Researcher: The target is a SIMPL domain-containing protein from a Planctomycetales bacterium: MKRMICGILVLAFSCQAAVRAEESRTISVSGHGEASAKPDMASFNVAVVTQASTAGEAMAANSSAATKVLEALKALGIAESDIRTNRLDVNPNYVNARNNEAPRITGYTATNQVFVEVRKLEDLGRVLDAVVEAGGNQLSGISFDIRDKVSLLDRARAQAVRDARRRAEIIADVAGIRVGRVMSIQESGSGGGPPVPMARAFAAVPIASGEQSLSVGVNVTYEIAE

The starting nanobody, numbered sequentially along its chain, is: QVQLQESGGGLVQPGGSLRLSCAASGDIYSNSMMGWYRQAPGHQRELVAVKLGRLAAMYTESVKGRFTISRDNARKMVYLQMNSLKPEDTAVYYCNAVIFRSTDDEYDQNDYWGQGTQVTVSS

Modeller: All structures and binding effects here are computed predictions, not measurements.

Researcher: Might the binder's V98W variant be expected to bind more poorly?

Modeller: No; binding should be similar. In CDR3, V98 rests against target I207. The bulkier tryptophan only grazes target P39, P206 and G210, and the pose shifts. The starting sequence remains the working design.

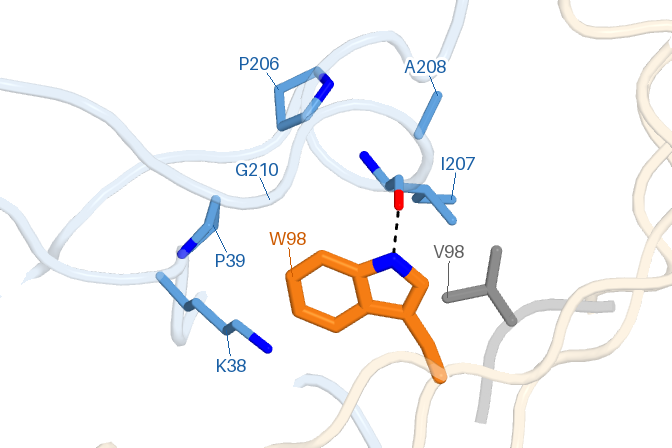
V98W, with the old side chain gray, the new one orange and target residues, including P39, P206 and I207, blue. Throughout, dashed lines are the polar contacts of just the one model drawn; the discussion ignores those that don't recur across predictions.

Researcher: Does binding survive G53S intact?

Modeller: Yes, and it is predicted to improve greatly. This CDR2 glycine only brushes target G125 and D129. Serine sits against G125 and hydrogen-bonds to D129, although binder A56 loses its backbone hydrogen bond to that aspartate. A small hydroxyl-bearing side chain seems to fill the space beside the helix while pairing with its carboxylate. G53S enters the working design.

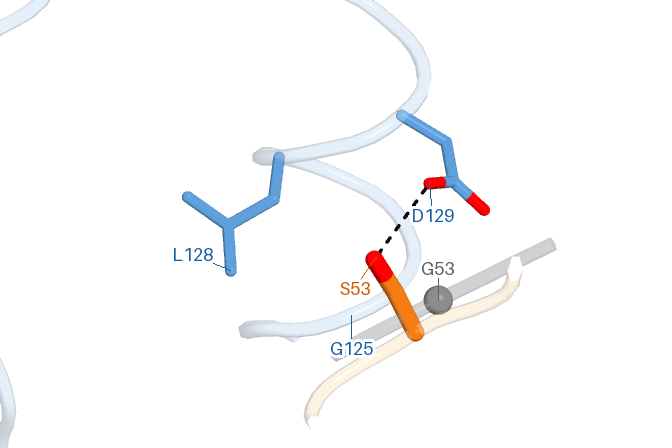
G53S beside target G125, L128 and D129.

Researcher: Describe the binding consequence of L52Y/D111R.

Modeller: A steep predicted decline. L52 in CDR2 lies against target L128 and I142, while D111 in CDR3 skims target S209. The variant cannot be placed reliably, so its contacts are unknown. Tyrosine may crowd the hydrophobic patch, but either substitution could be responsible. Neither is kept.

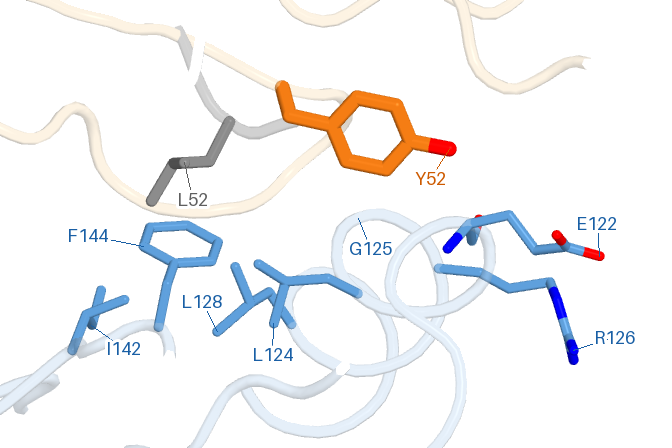
L52Y overlaid on the earlier pose, near target L124, L128 and I142.

Researcher: How does Q109N affect recognition of the target?

Modeller: Predicted recognition is essentially the same. In the working design, Q109 in CDR3 has no lasting contact, and the shorter asparagine only just reaches target K38. Little is lost or gained, and glutamine stays.

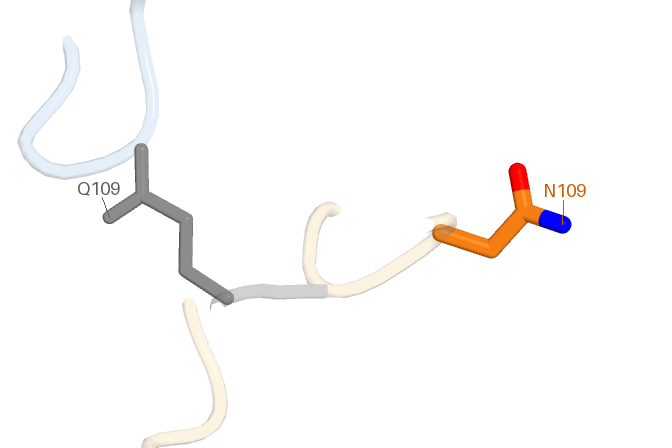
Q109N, with the old binder overlaid on the new pose and no target residue close enough to draw.

Researcher: Might R54V/L55N/F100Y/Y107L bind more poorly?

Modeller: Yes, poorer binding is expected. In CDR2, valine loses R54's salt bridge to target E133. Asparagine adds a hydrogen bond to target D129 but gives up L55's contact with E133. Both positions retain their backbone bonds to D129. In CDR3, Y100 meets target L121 as phenylalanine does, and L107 gains a contact with target D40. Releasing E133 plausibly outweighs the gains, though this step isolates no cause. The set is dropped.

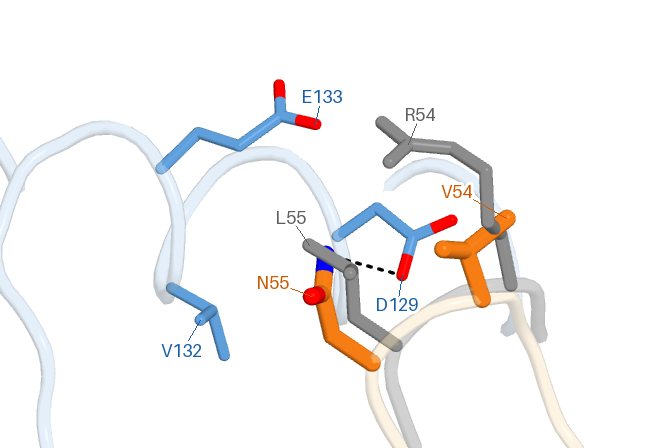
R54V/L55N beside target D129, V132 and E133.

Researcher: Does binding survive V50M/S53R/V98W/D111Q intact?

Modeller: No, it is predicted to weaken sharply, with no dependable pose. Beforehand, V50 in CDR2 has no stable contact, S53 bonds to target D129, V98 leans on target A208 and D111 grazes target S209. Arginine may be too large for the serine's niche, but the other substitutions could contribute. The working design is unchanged.

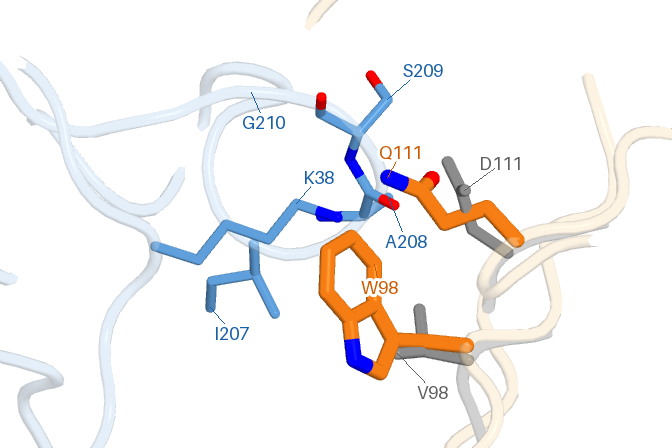
V98W/D111Q overlaid on the earlier pose, near target I207, A208 and S209.

Researcher: Sum up the binding consequence of L55Q.

Modeller: A predicted decline. Glutamine preserves the backbone hydrogen bond to target D129 and the packing against D129 and V132, but loses leucine's contact with target E133. Asparagine loses that contact too, suggesting that a branched hydrophobic side chain covers this helix face better than an amide. Leucine stays.

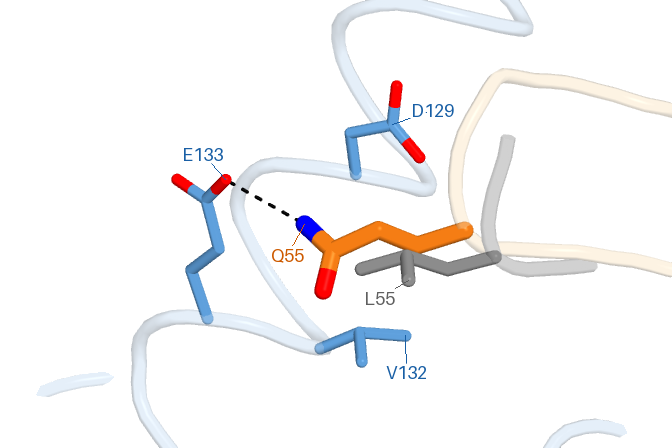
L55Q beside target D129, V132 and E133.

Researcher: Help me understand the effect of N31D/Y107Q/Q109N/D111S on recognition.

Modeller: Predicted recognition improves. Binder positions 31, 107 and 109 have no persistent contacts beforehand. Now D31 in CDR1 brushes target E122, and Q107 settles against target D40 and L121. N109 lies against target K38, forms a backbone hydrogen bond with it, and bonds to the backbone of target P39. S111 sits more fully against target S209, and framework L47 picks up target P206. Compact polar side chains appear to suit these loops, though none can be credited alone. All four join the working design.

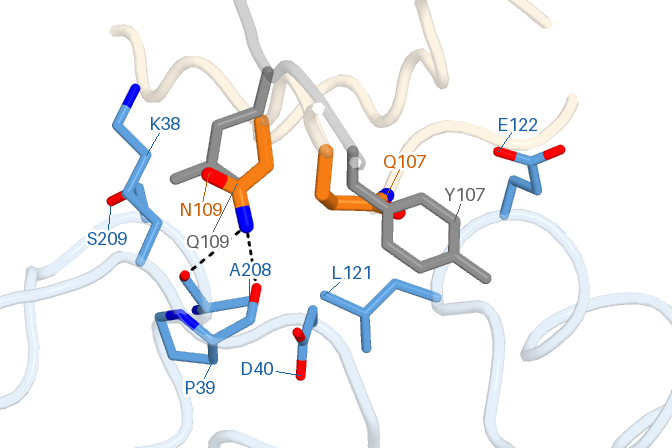
Y107Q/Q109N near target K38, P39, D40 and L121.

Researcher: Might L52E/A56G be expected to bind more poorly?

Modeller: Yes, far poorer binding is expected, and no reliable pose emerges. In CDR2, L52 and A56 both touch target L128, with L52 also reaching target I142. Glutamate would bring charge into this hydrophobic patch, while glycine removes a methyl group and loosens the backbone. Either could hurt, and both are discarded.

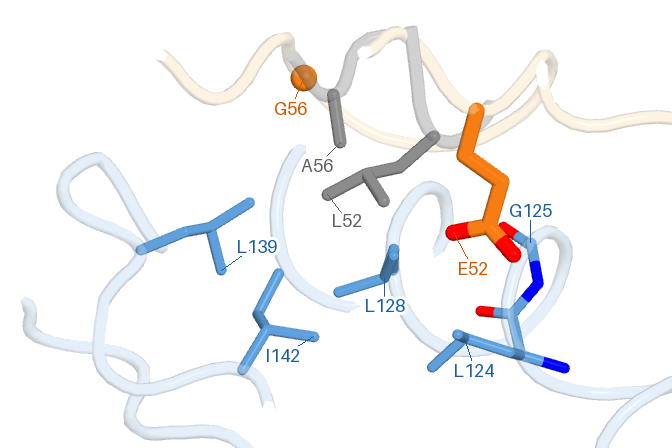
L52E/A56G overlaid on the earlier pose, near target L128, L139 and I142.

Researcher: Does binding come through S53G/M58Q intact?

Modeller: No, modelled binding weakens greatly, and the pose is uncertain. Glycine removes the hydroxyl that suits target D129, while glutamine puts a polar group where CDR2's M58 meets target I142. The earlier gain from serine makes its removal a likely cause, leaving glutamine's share unknown. Neither carries forward.

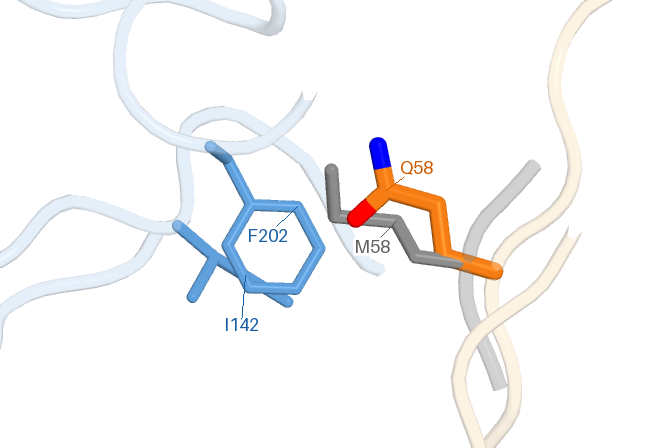
M58Q with target I142 and F202.

Researcher: Briefly, what is the binding consequence of R54Y/M58L/F100D/R101S?

Modeller: A large predicted decline, without a trustworthy pose. In the working design, R54 pairs with target E133, M58 touches target I142, F100 rests on target L121 and E122, and R101 in CDR3 grazes E122. Removing two arginines and adding an aspartate probably sits badly with this acidic surface, although altered packing may also matter. The set is rejected.

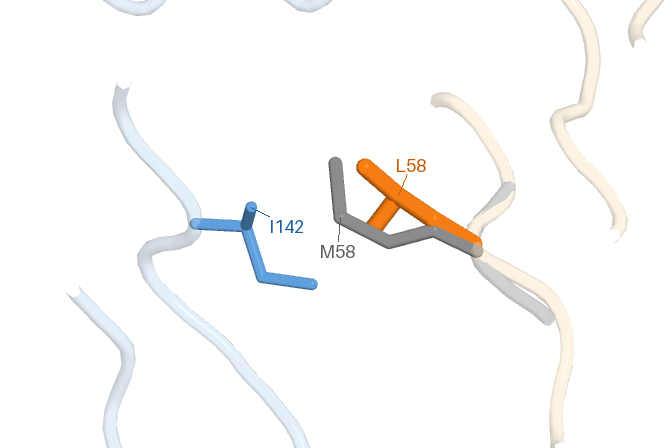
M58L overlaid on the earlier pose, beside target I142.

Researcher: What does R54G/F100R do to recognition?

Modeller: Recognition is predicted to suffer badly, and the new contacts cannot be assigned. Glycine cannot form the salt bridge to target E133, and arginine replaces the aromatic ring against target L121. Any attraction to nearby target E122 seems insufficient to compensate. Binder R54 and F100 stay.

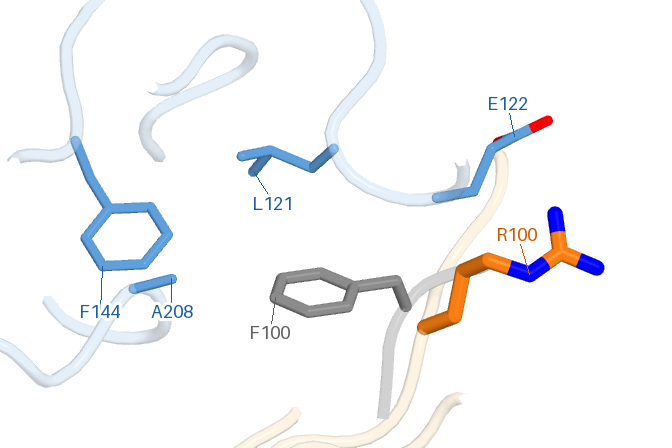
F100R overlaid on the earlier pose, near target L121, E122 and F144.

Researcher: Might A56V/I99T bind more poorly?

Modeller: No; it is expected to bind better. Valine keeps alanine's contact with target L128 and extends to target L139. Position 99 in CDR3 makes no consistent contact as either isoleucine or threonine. Fuller hydrophobic packing is a plausible explanation, but an indirect effect of threonine cannot be excluded. Both enter the working design.

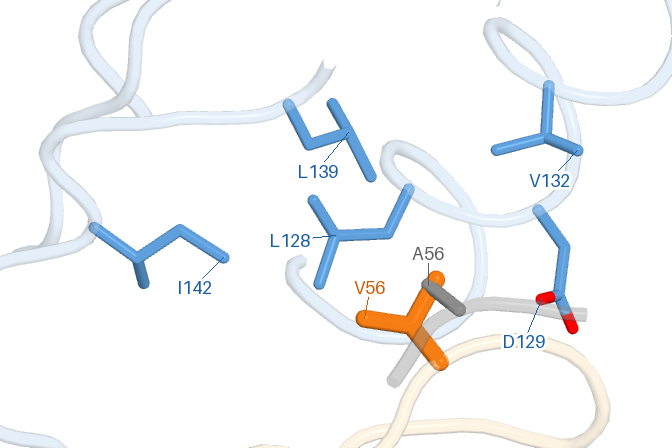
A56V near target L128, V132 and L139.

Researcher: Does binding survive L52R/V98F intact?

Modeller: No, predicted binding falls steeply, with no convincing placement. Arginine would put charge where L52 covers target L128 and I142. Phenylalanine adds bulk where V98 lightly touches target I207. Since tryptophan alone is tolerated at 98 in the starting design, suspicion falls more on L52R, without proof. Neither is kept.

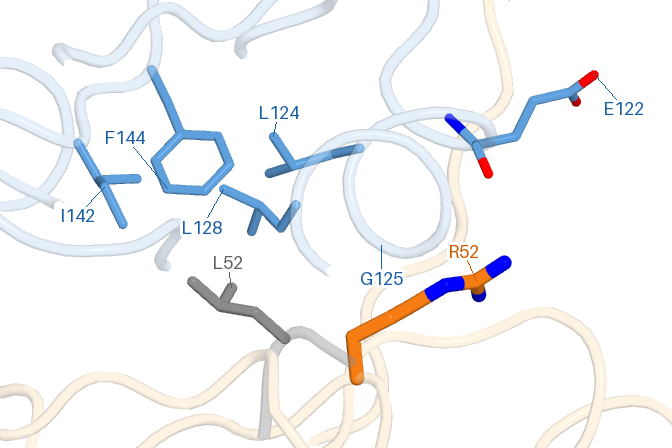
L52R overlaid on the earlier pose, near target L124, L128 and I142.

Researcher: Which design comes out best overall?

Modeller: The one carrying N31D/G53S/A56V/I99T/Y107Q/Q109N/D111S, which has a confidently modelled interface and is predicted to bind far better than the start: QVQLQESGGGLVQPGGSLRLSCAASGDIYSDSMMGWYRQAPGHQRELVAVKLSRLVAMYTESVKGRFTISRDNARKMVYLQMNSLKPEDTAVYYCNAVTFRSTDDEQDNNSYWGQGTQVTVSS

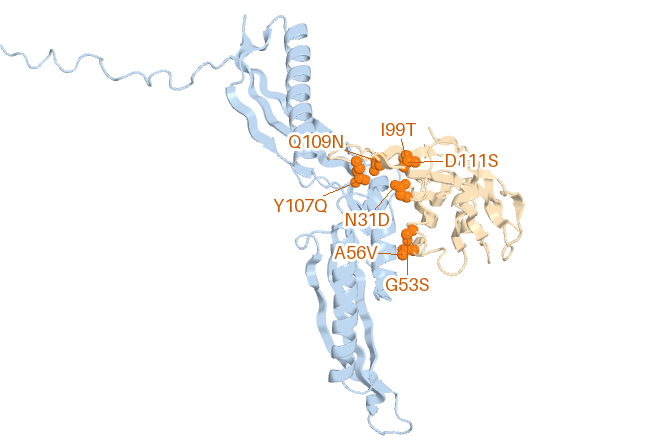
The final complex, with the target pale blue, the binder pale orange and side chains that differ from the start as orange spheres.

Researcher: What does this target want from a binder?

Modeller: The predictions favor a CDR2 fitted closely to the target helix from G125 to E133. Small, polar S53 bonds to target D129 and is the clearest individual gain. Positively charged R54 pairs with target E133, and hydrophobic L55 covers the helix face. Binder L52, V56 and M58 supply nonpolar side chains for target L128, L139 and I142.

In CDR3, they favor aromatic F100 against target L121, together with neutral polar residues: Q107 bonding to the target backbone at D40, R119 and L121, N109 to that of P39, and S111 resting on target S209. Binder M33 covers target L124, F144 and I207, while framework Y37 and L47 meet the target loop from V205 to A208.

They disfavor glutamine at binder position 55, and show no benefit from tryptophan at 98. On the less certain evidence of combined substitutions, they also argue against charge or tyrosine at 52, a large residue at 53, losing the arginine at 54, and charge at 100.